The site on this bacterial DUF1905 domain-containing protein poses a problem of mixed chemistry. Tryptophan, tyrosine and phenylalanine rings lie across its strands and loops, interspersed with lysine, arginine, aspartate and threonine. A binder must cover the rings while compensating any polar group that it takes out of contact with water. The binder considered here is a nanobody (VHH).

Target sequence: MTGILKYDFSAKVWQYPSPGGWYFVSLPENIAKEIRANLKKEEEGWGRLKATAEIGKSQWKTAIWFDTKMNTYLLPLKAEIRKKENIFNGKIVDATILL

Starting nanobody: QLQLVESGGGLVQPGGSLRLSCAASGFTVRPAFMAWVRQPHGKGLEYIATIIGITGSTFYSDSVKGRFTISRDNAKNTLYLQMNSLKPEDTAMYYCARLMPATDEAGIDYKGQGTQVTVSS

Co-folded model of the target and the binder:
């Protein structure tokens, strides 16, 4: 049995409202709850899980970060991926997280 | 021109307290992923506390959880570390760091010069 967990979802891209703010998608609450239940022990002590993300034709190694106020994981979207996949603030994207 | 300047380190007895400050310029702390990291002499970096994004969610390593508190003052663009119940094991150079959140490796984008904390009787 493989150790890889795969989660597919759609989410709206958002950006922190400040100059140079990072772009994110938030994982749906039901998926975040499942990830937490299964993998909380594997979170590094600074609140993140290593992950591979897929959007469109791009797949990249990254991390998801648990936000305690939003009660979900945030997936940061680096500029390289946003350019390749024409991602902008407010776009709805289909994403896959491999854990 | 990006700058992080740590201060507030010093010599303190076991059980004591210190408050470290990190003044940031060249970027806004509030939207950033910020951390305090420490390096004991002759050892590697240890990530000890993280504060992320607009919401200010915080995380702590097990070695400091319950004793240290990370915080920020967005109006002053400054990050803090309140260190209580200090132990000799906490002796290290302490750095304020800006993180790159979109990597599987915990990357430090920028790190200050550090401030020394020494806990000794």
């Amino acid at each position: 049995m493989t150790g890889i967990l795969k989660y597919d979802f759609s989410a709206k891209v958002w950006q922190y409202p400040s100059p140079g703010g990072w772009y994110f998608v938030s994982l749906p609450e039901n998926i975040a709850k499942e990830i937490r239940a299964n993998l909380k022990k594997e979170e590094e002590g600074w609140g993140r899980l290593k992950a591979t993300a897929e959007i469109g034709k791009s797949q990249w190694k990254t991390a998801i970060w648990f936000d305690t106020k939003m009660n979900t994981y945030l997936l940061p979207l680096k500029a390289e991926i946003r350019k390749k996949e024409n991602i902008f603030n407010g776009k709805i994207v289909d994403a896959t997280i491999l854990l | 021109q990006l700058q992080l300047v740590e201060s507030g380190g010093g010599l303190v007895q076991p059980g004591g307290s210190l408050r470290l400050s990190c003044a940031a310029s060249g970027f806004t702390v509030r939207p950033a992923f910020m951390a305090w990291v420490r390096q004991p002499h002759g050892k590697g970096l240890e990530y000890i506390a993280t504060i992320i994004g607009i919401t200010g969610s915080t995380f702590y390593s097990d070695s400091v959880k319950g004793r240290f508190t990370i915080s920020r003052d967005n109006a002053k663009n400054t990050l803090y570390l309140q260190m209580n119940s200090l132990k000799p094991e906490d002796t290290a150079m302490y750095y304020c760091a800006r993180l790159m959140p979109a990597t599987d490796e915990a990357g430090i984008d920028y790190k200050g010069q550090g401030t020394q904390v020494t806990v000794s009787s």

Residues are numbered sequentially along each chain, without an antibody numbering scheme. All structures and outcomes below are computational predictions that have not been tested by experiment.

In the starting complex, binder F33, I52, L99 and P101 gather around target W65, while binder Y47, T50, F59 and A106 meet target W46. Binder P31 and I54 reach target Y16, and binder T55 and S57 form hydrogen bonds with the target segment from D67 to K69. Each mutant is made from, and compared with, the incumbent, meaning the best design up to that point. All mutations are in the binder.

## Mutant 1: I54L

Placed in the incumbent, I54L seems inconsequential for predicted binding. Leucine rests against target Y16 and P17 just as isoleucine does. The two side chains share a size and differ in branching, a distinction to which this loop appears indifferent. The starting design remains the incumbent.

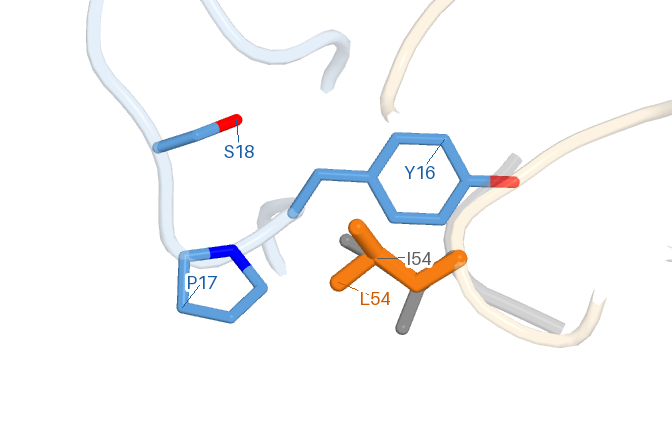
I54L beside target Y16, P17 and S18, with the old side chain in gray, the new one in orange and target residues in blue. Only one of the repeated predictions is pictured each time, with dashes for its possible hydrogen bonds; some don't hold up in repeat predictions, and the text doesn't count them.

## Mutant 2: A106G

A106G can be regarded as a neutral mutation for modelled binding. Alanine lies against target W46, whereas glycine only grazes target W46 and R48. The methyl group apparently contributes little, perhaps because other binder residues also cover that tryptophan. Alanine is retained.

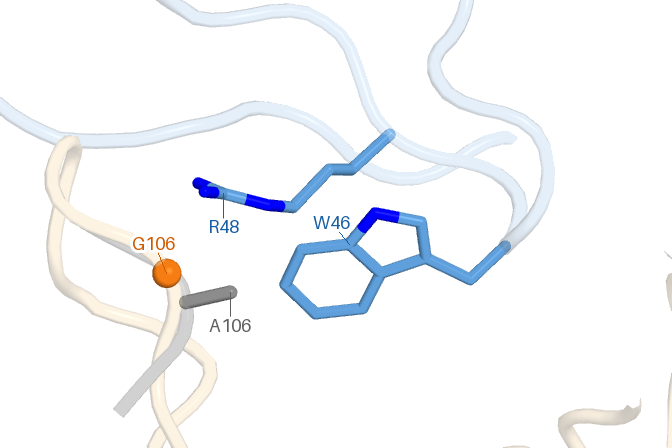
A106G beside target W46 and R48.

## Mutant 3: F59W

With the incumbent as the baseline, F59W leaves predicted affinity about level. Phenylalanine contacts target W46, G47, F66 and T68. Tryptophan keeps the first two and reaches target G45, but gives up F66 and T68. The larger ring seems to exchange one patch for another of similar value, and it is not adopted.

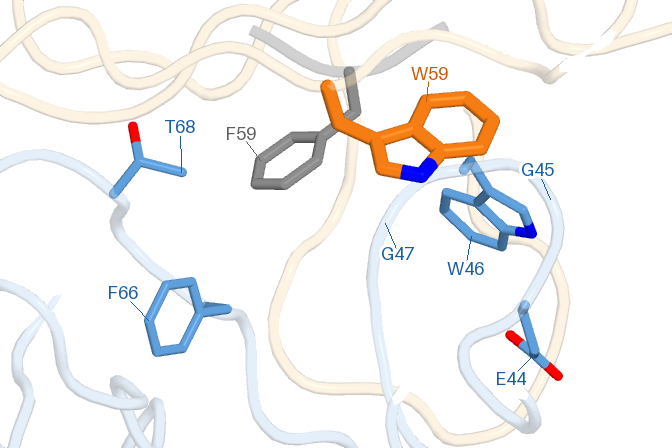
F59W among target G45, W46, G47, F66 and T68.

## Mutant 4: P101E

The prediction classes P101E as strongly affinity-reducing. Proline nestles among target W22, W65 and P76, with a backbone hydrogen bond to W65. The glutamate mutant cannot be placed reliably on the target, so its contacts are unknown. A plausible cause is that a flexible, charged side chain replaces a rigid ring in nonpolar surroundings. Proline stays.

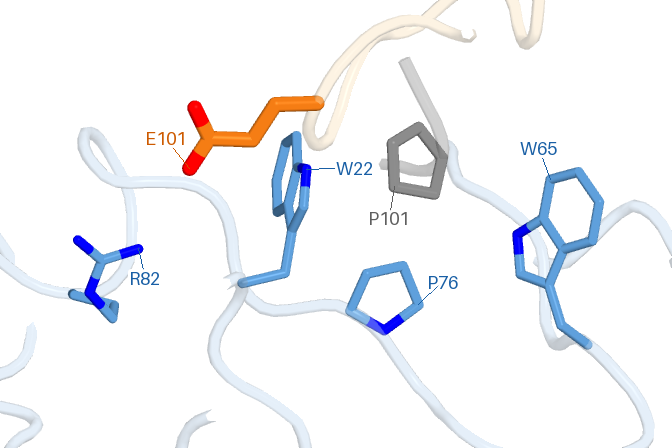
P101E laid onto the incumbent's pose, with target W22, W65, P76 and R82.

## Mutant 5: P31Y

Carrying P31Y, the binder is expected to attach to the target much more firmly. Proline meets only target Y16, while tyrosine extends along Y16, P17 and S18. Aromatic rings pair well with both proline and other aromatics, so fuller coverage of this loop probably explains the gain, although releasing the backbone from proline may also help. This mutant becomes the incumbent.

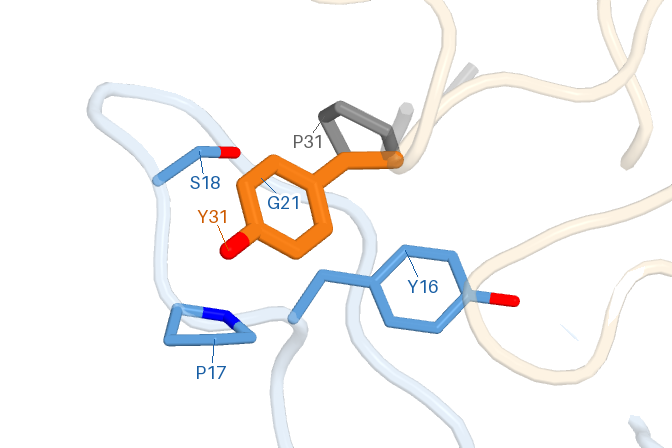
P31Y beside target Y16, P17 and S18.

## Mutant 6: F33I

In the new incumbent, F33I appears highly unfavorable to predicted binding. Phenylalanine here touches target Y16, F24 and W65, bridging the loop and the strands. No dependable bound arrangement emerges for isoleucine. Its shorter, branched side chain presumably cannot span this aromatic cluster as a flat ring does, and phenylalanine is kept.

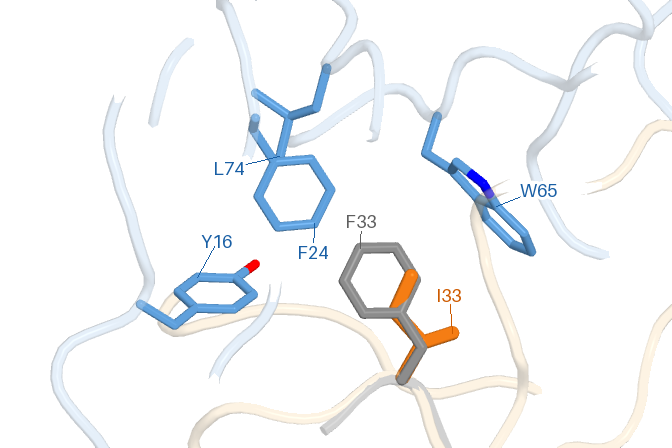
F33I among target Y16, F24, W65 and L74.

## Mutant 7: A106G in the Y31 background

A106G is again best thought of as neutral for computed binding. In this background alanine has no persistent target contact, and glycine merely brushes target R48. Agreement across two backgrounds suggests that the methyl group is dispensable. The incumbent is unchanged.

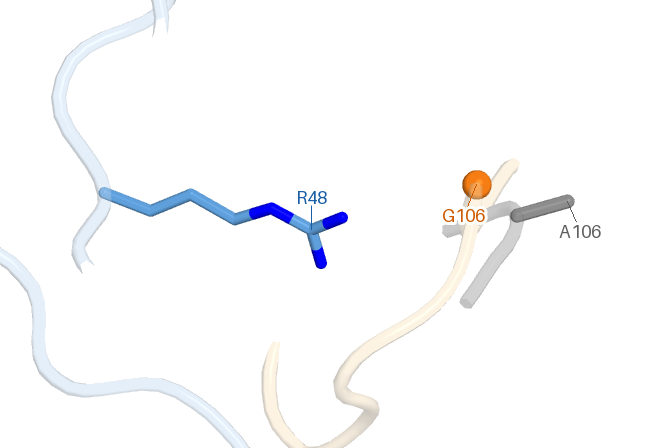
A106G beside target R48.

## Mutant 8: T55W+A102N

Relative to the incumbent, T55W+A102N lowers predicted affinity sharply. Binder T55 hydrogen-bonds to target D67 and makes a backbone hydrogen bond with target K69; tryptophan loses these bonds and simply leans on K69. At position 102, asparagine keeps alanine's contacts with target W22 and P76 and adds K78, while binder F59 gains contact with target W46. Either the lost hydroxyl or a polar amide against nonpolar rings could be responsible. Neither mutation is kept.

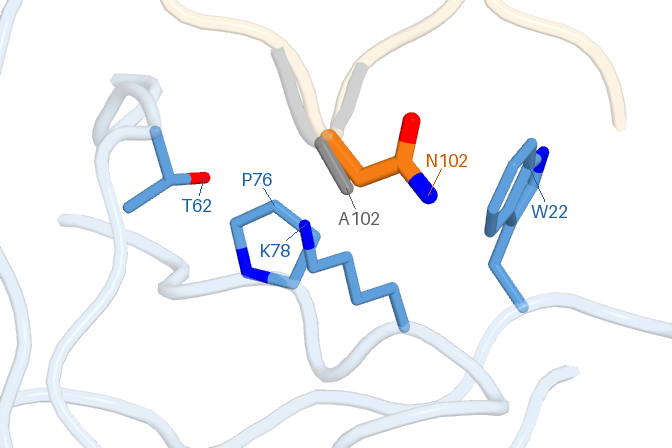
A102N among target W22, T62, P76 and K78.

## Mutant 9: T55Q+S57N

T55Q+S57N is computed to be strongly affinity-reducing. Glutamine at position 55 touches target K69 but loses threonine's hydrogen bonds to D67 and K69. Asparagine at position 57 preserves serine's contact with target D67 and its hydrogen bonds to T68, and binder F59 again gains target W46. The contacts therefore point toward position 55, though the pair does not isolate it. The incumbent stands.

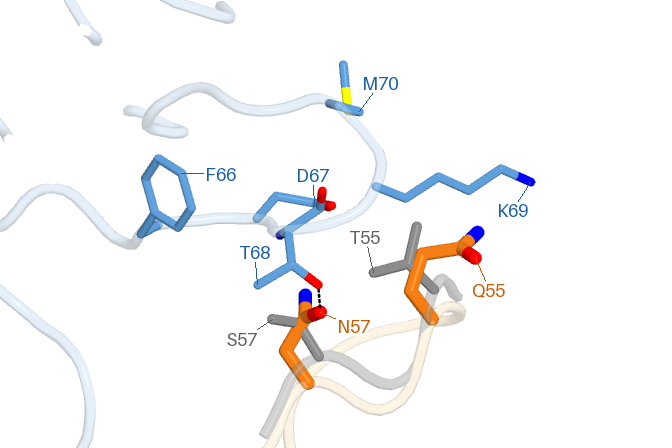
T55Q+S57N along the target segment from F66 to M70.

## Mutant 10: M100N+T103D

With M100N+T103D, the binder is predicted to hold the target more firmly. Asparagine contacts target W22 as methionine does, and aspartate keeps threonine's backbone hydrogen bond to target R48. Elsewhere, binder A102 gains a backbone hydrogen bond to target T62 and binder F59 gains contact with target W46, while hydrogen bonds from binder T50 to target W46 and from binder E105 to target R48 disappear.

A negative charge may suit the neighborhood of target R48, but no salt bridge appears for binder D103, and the contacts do not clearly explain the gain. Both mutations enter the incumbent, with neither credited alone.

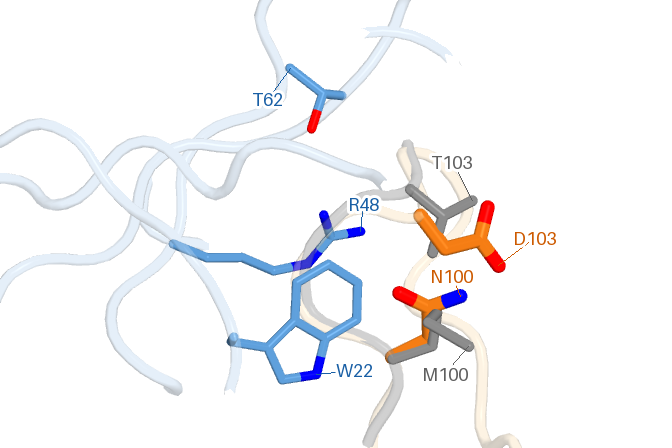
M100N+T103D beside target W22, R48 and T62.

## Mutant 11: G53L

Introduced into this incumbent, G53L seems unfavorable to modelled binding. Glycine scarcely reaches target Y16, whereas leucine presses against Y16 and F24, and binder I54 gains a backbone hydrogen bond to Y16. However, binder F33, I54 and S57 lose their packing against target Y16, P17 and T68, respectively. The added bulk probably displaces neighbors that already fit well, and glycine remains.

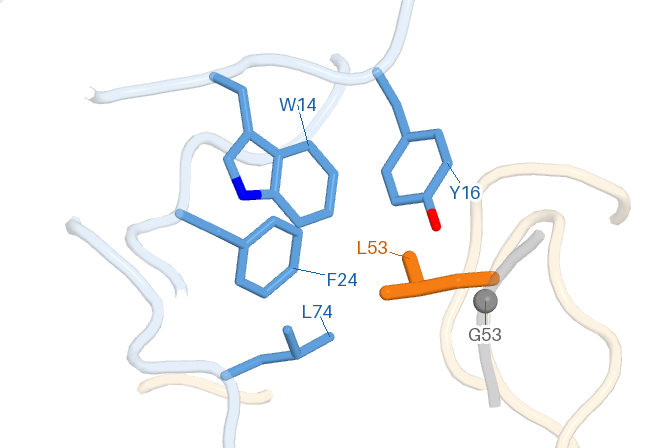
G53L among target W14, Y16, F24 and L74.

## Mutant 12: S57R

S57R amounts to a large downgrade in predicted binding. Serine hydrogen-bonds to target D67 and T68, including the T68 backbone. Arginine still touches T68 but bonds instead to the backbone of target F66, and brings its positive charge close to target R36. Binder T55 also loses its hydrogen bonds to target D67 and K69, and binder F33 leaves target Y16. Repulsion and excess length likely both contribute. Serine is retained.

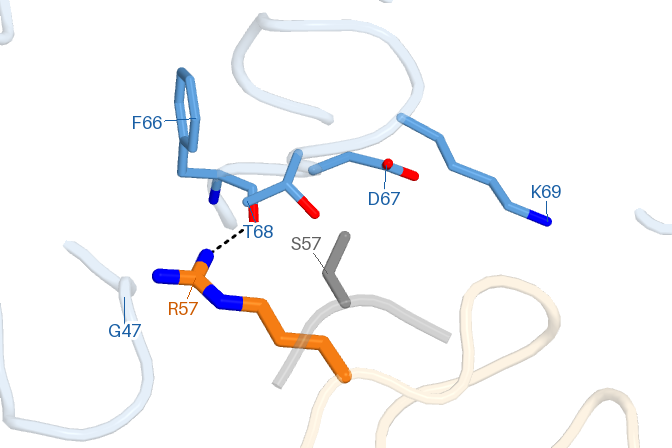
S57R beside target G47, F66, D67, T68 and K69.

## Mutant 13: Y31W+S57N

Against the incumbent baseline, Y31W+S57N lowers expected affinity. Tryptophan keeps tyrosine's contacts with target P17 and S18 but loses Y16. Asparagine bonds to target D67 and touches K69, yet here forfeits serine's hydrogen bonds to T68. Binder T55 also loses packing with target K69, as does binder F59 with target T68. Either mutation could account for the decline, and both are set aside.

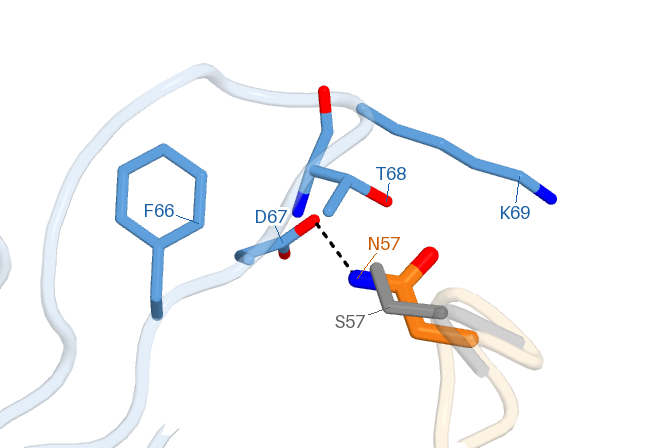
S57N beside target F66, D67, T68 and K69.

## Mutant 14: T55V+F59L

The prediction marks T55V+F59L as strongly affinity-reducing. Valine resembles threonine in shape and keeps the interactions with target K69, but has no hydroxyl to offer target D67. Leucine retains phenylalanine's contacts with target W46 and T68 while losing G47 and F66.

Several other residues adjust: binder S57 trades its bonds to target T68 for one to the K69 backbone, binder I52 shifts from target W65 to D67, and binder E105 gains a backbone bond to target R48. The missing hydroxyl fits the earlier results at position 55, although the missing ring may matter too. The pair is not carried forward.

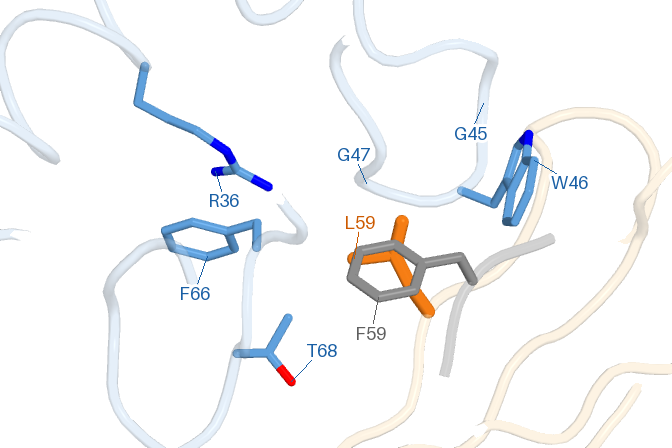
F59L among target W46, G47, F66 and T68.

## Mutant 15: S57K

Bearing S57K, the binder is expected to attach far less firmly. Serine's hydrogen bonds to target D67 and T68 vanish, and lysine only skims target G45, W46 and G47. The binder's pose appears to shift: its Y31 loses target S18, its F33 loses target Y16 and F24, and its R30 approaches the similarly charged target K69. As with arginine, a long cationic side chain seems incompatible with this position. Serine stays.

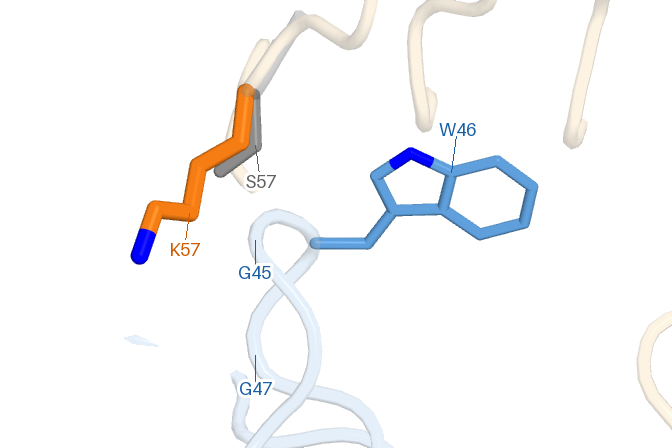
S57K near target G45, W46 and G47, with the old binder laid onto the new pose.

## Mutant 16: T55S+E105D

Within the incumbent, T55S+E105D appears to be of little consequence for predicted binding. Serine keeps the hydrogen bond to target D67 and contact with K69, though it loses the packing against D67 and the backbone bond to K69. Binder S57 also gives up its bond to target D67. At position 105, either acid only grazes target R48 and K50.

Of the replacements at position 55, serine alone retains a hydroxyl and alone occurs in a tolerated mutant. This suggests that the hydroxyl matters, although every comparison involves a second mutation. The incumbent is unchanged.

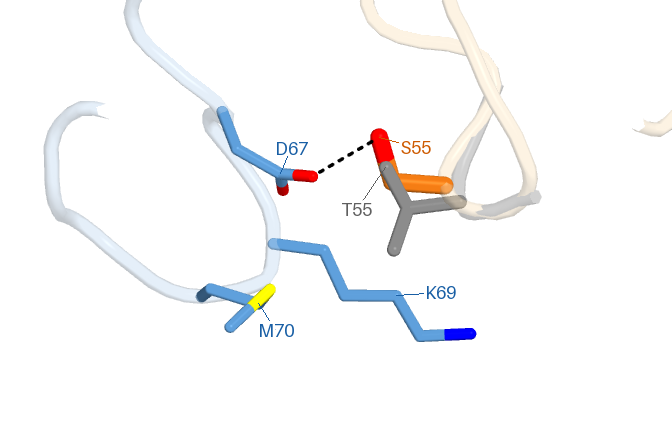
T55S beside target D67, K69 and M70.

## Mutant 17: I54G

I54G can be considered an upgrade to predicted binding. Isoleucine lies against target Y16 and P17, while glycine makes only glancing contact with Y16. In exchange, binder G53 gains a backbone hydrogen bond to target Y16, and binder I52 moves from target W65 to D67. Glycine may let the binder loop adopt a conformation that is less accessible to isoleucine or leucine, which would also fit the neutral result for I54L. The mutation is carried forward.

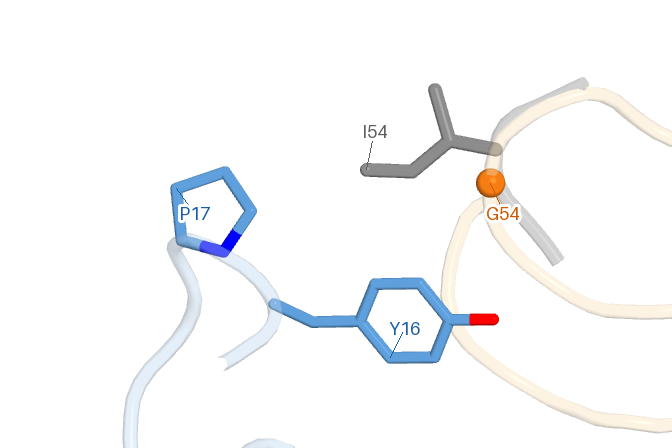
I54G beside target Y16 and P17.

## The resulting design and the demands of the site

The best design of the series carries P31Y+I54G+M100N+T103D. Its predicted binding is far better than that of the starting nanobody, and its interface is modelled with confidence.

Final nanobody: QLQLVESGGGLVQPGGSLRLSCAASGFTVRYAFMAWVRQPHGKGLEYIATIIGGTGSTFYSDSVKGRFTISRDNAKNTLYLQMNSLKPEDTAMYYCARLNPADDEAGIDYKGQGTQVTVSS

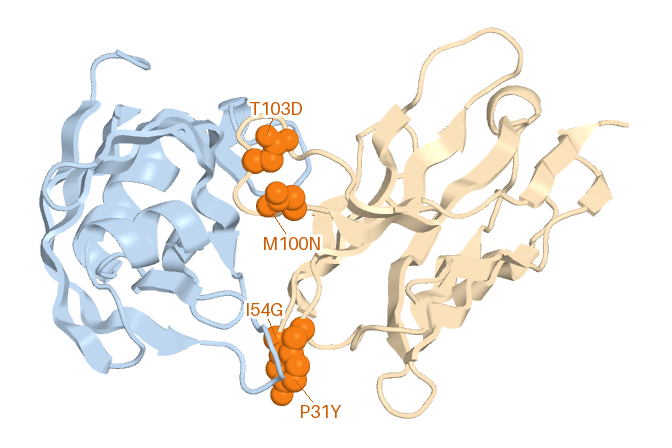
The whole final complex, with the target in pale blue, the binder in pale orange and the side chains that differ from the start as orange spheres.

On the aromatic part of the site, the predictions favor meeting rings with rings. Binder Y31 covers the target loop from Y16 to S18, binder F33 spans target Y16, F24 and W65, and binder P101 sits among target W22, W65 and P76. Binder position 59 accepts either phenylalanine or tryptophan against target W46.

Along target D67 to K69, the predictions favor small hydroxyl-bearing side chains: threonine or serine at binder position 55, and serine at 57. They also prefer glycine at binder positions 53 and 54, and binder N100 with D103 as a pair, while alanine and glycine serve equally at 106.

The changes they disfavor in the binder are glutamate at 101, isoleucine in place of the ring at 33, leucine's bulk at 53, a long positive side chain at 57 and, on the evidence of paired mutations, loss of the hydroxyl at 55.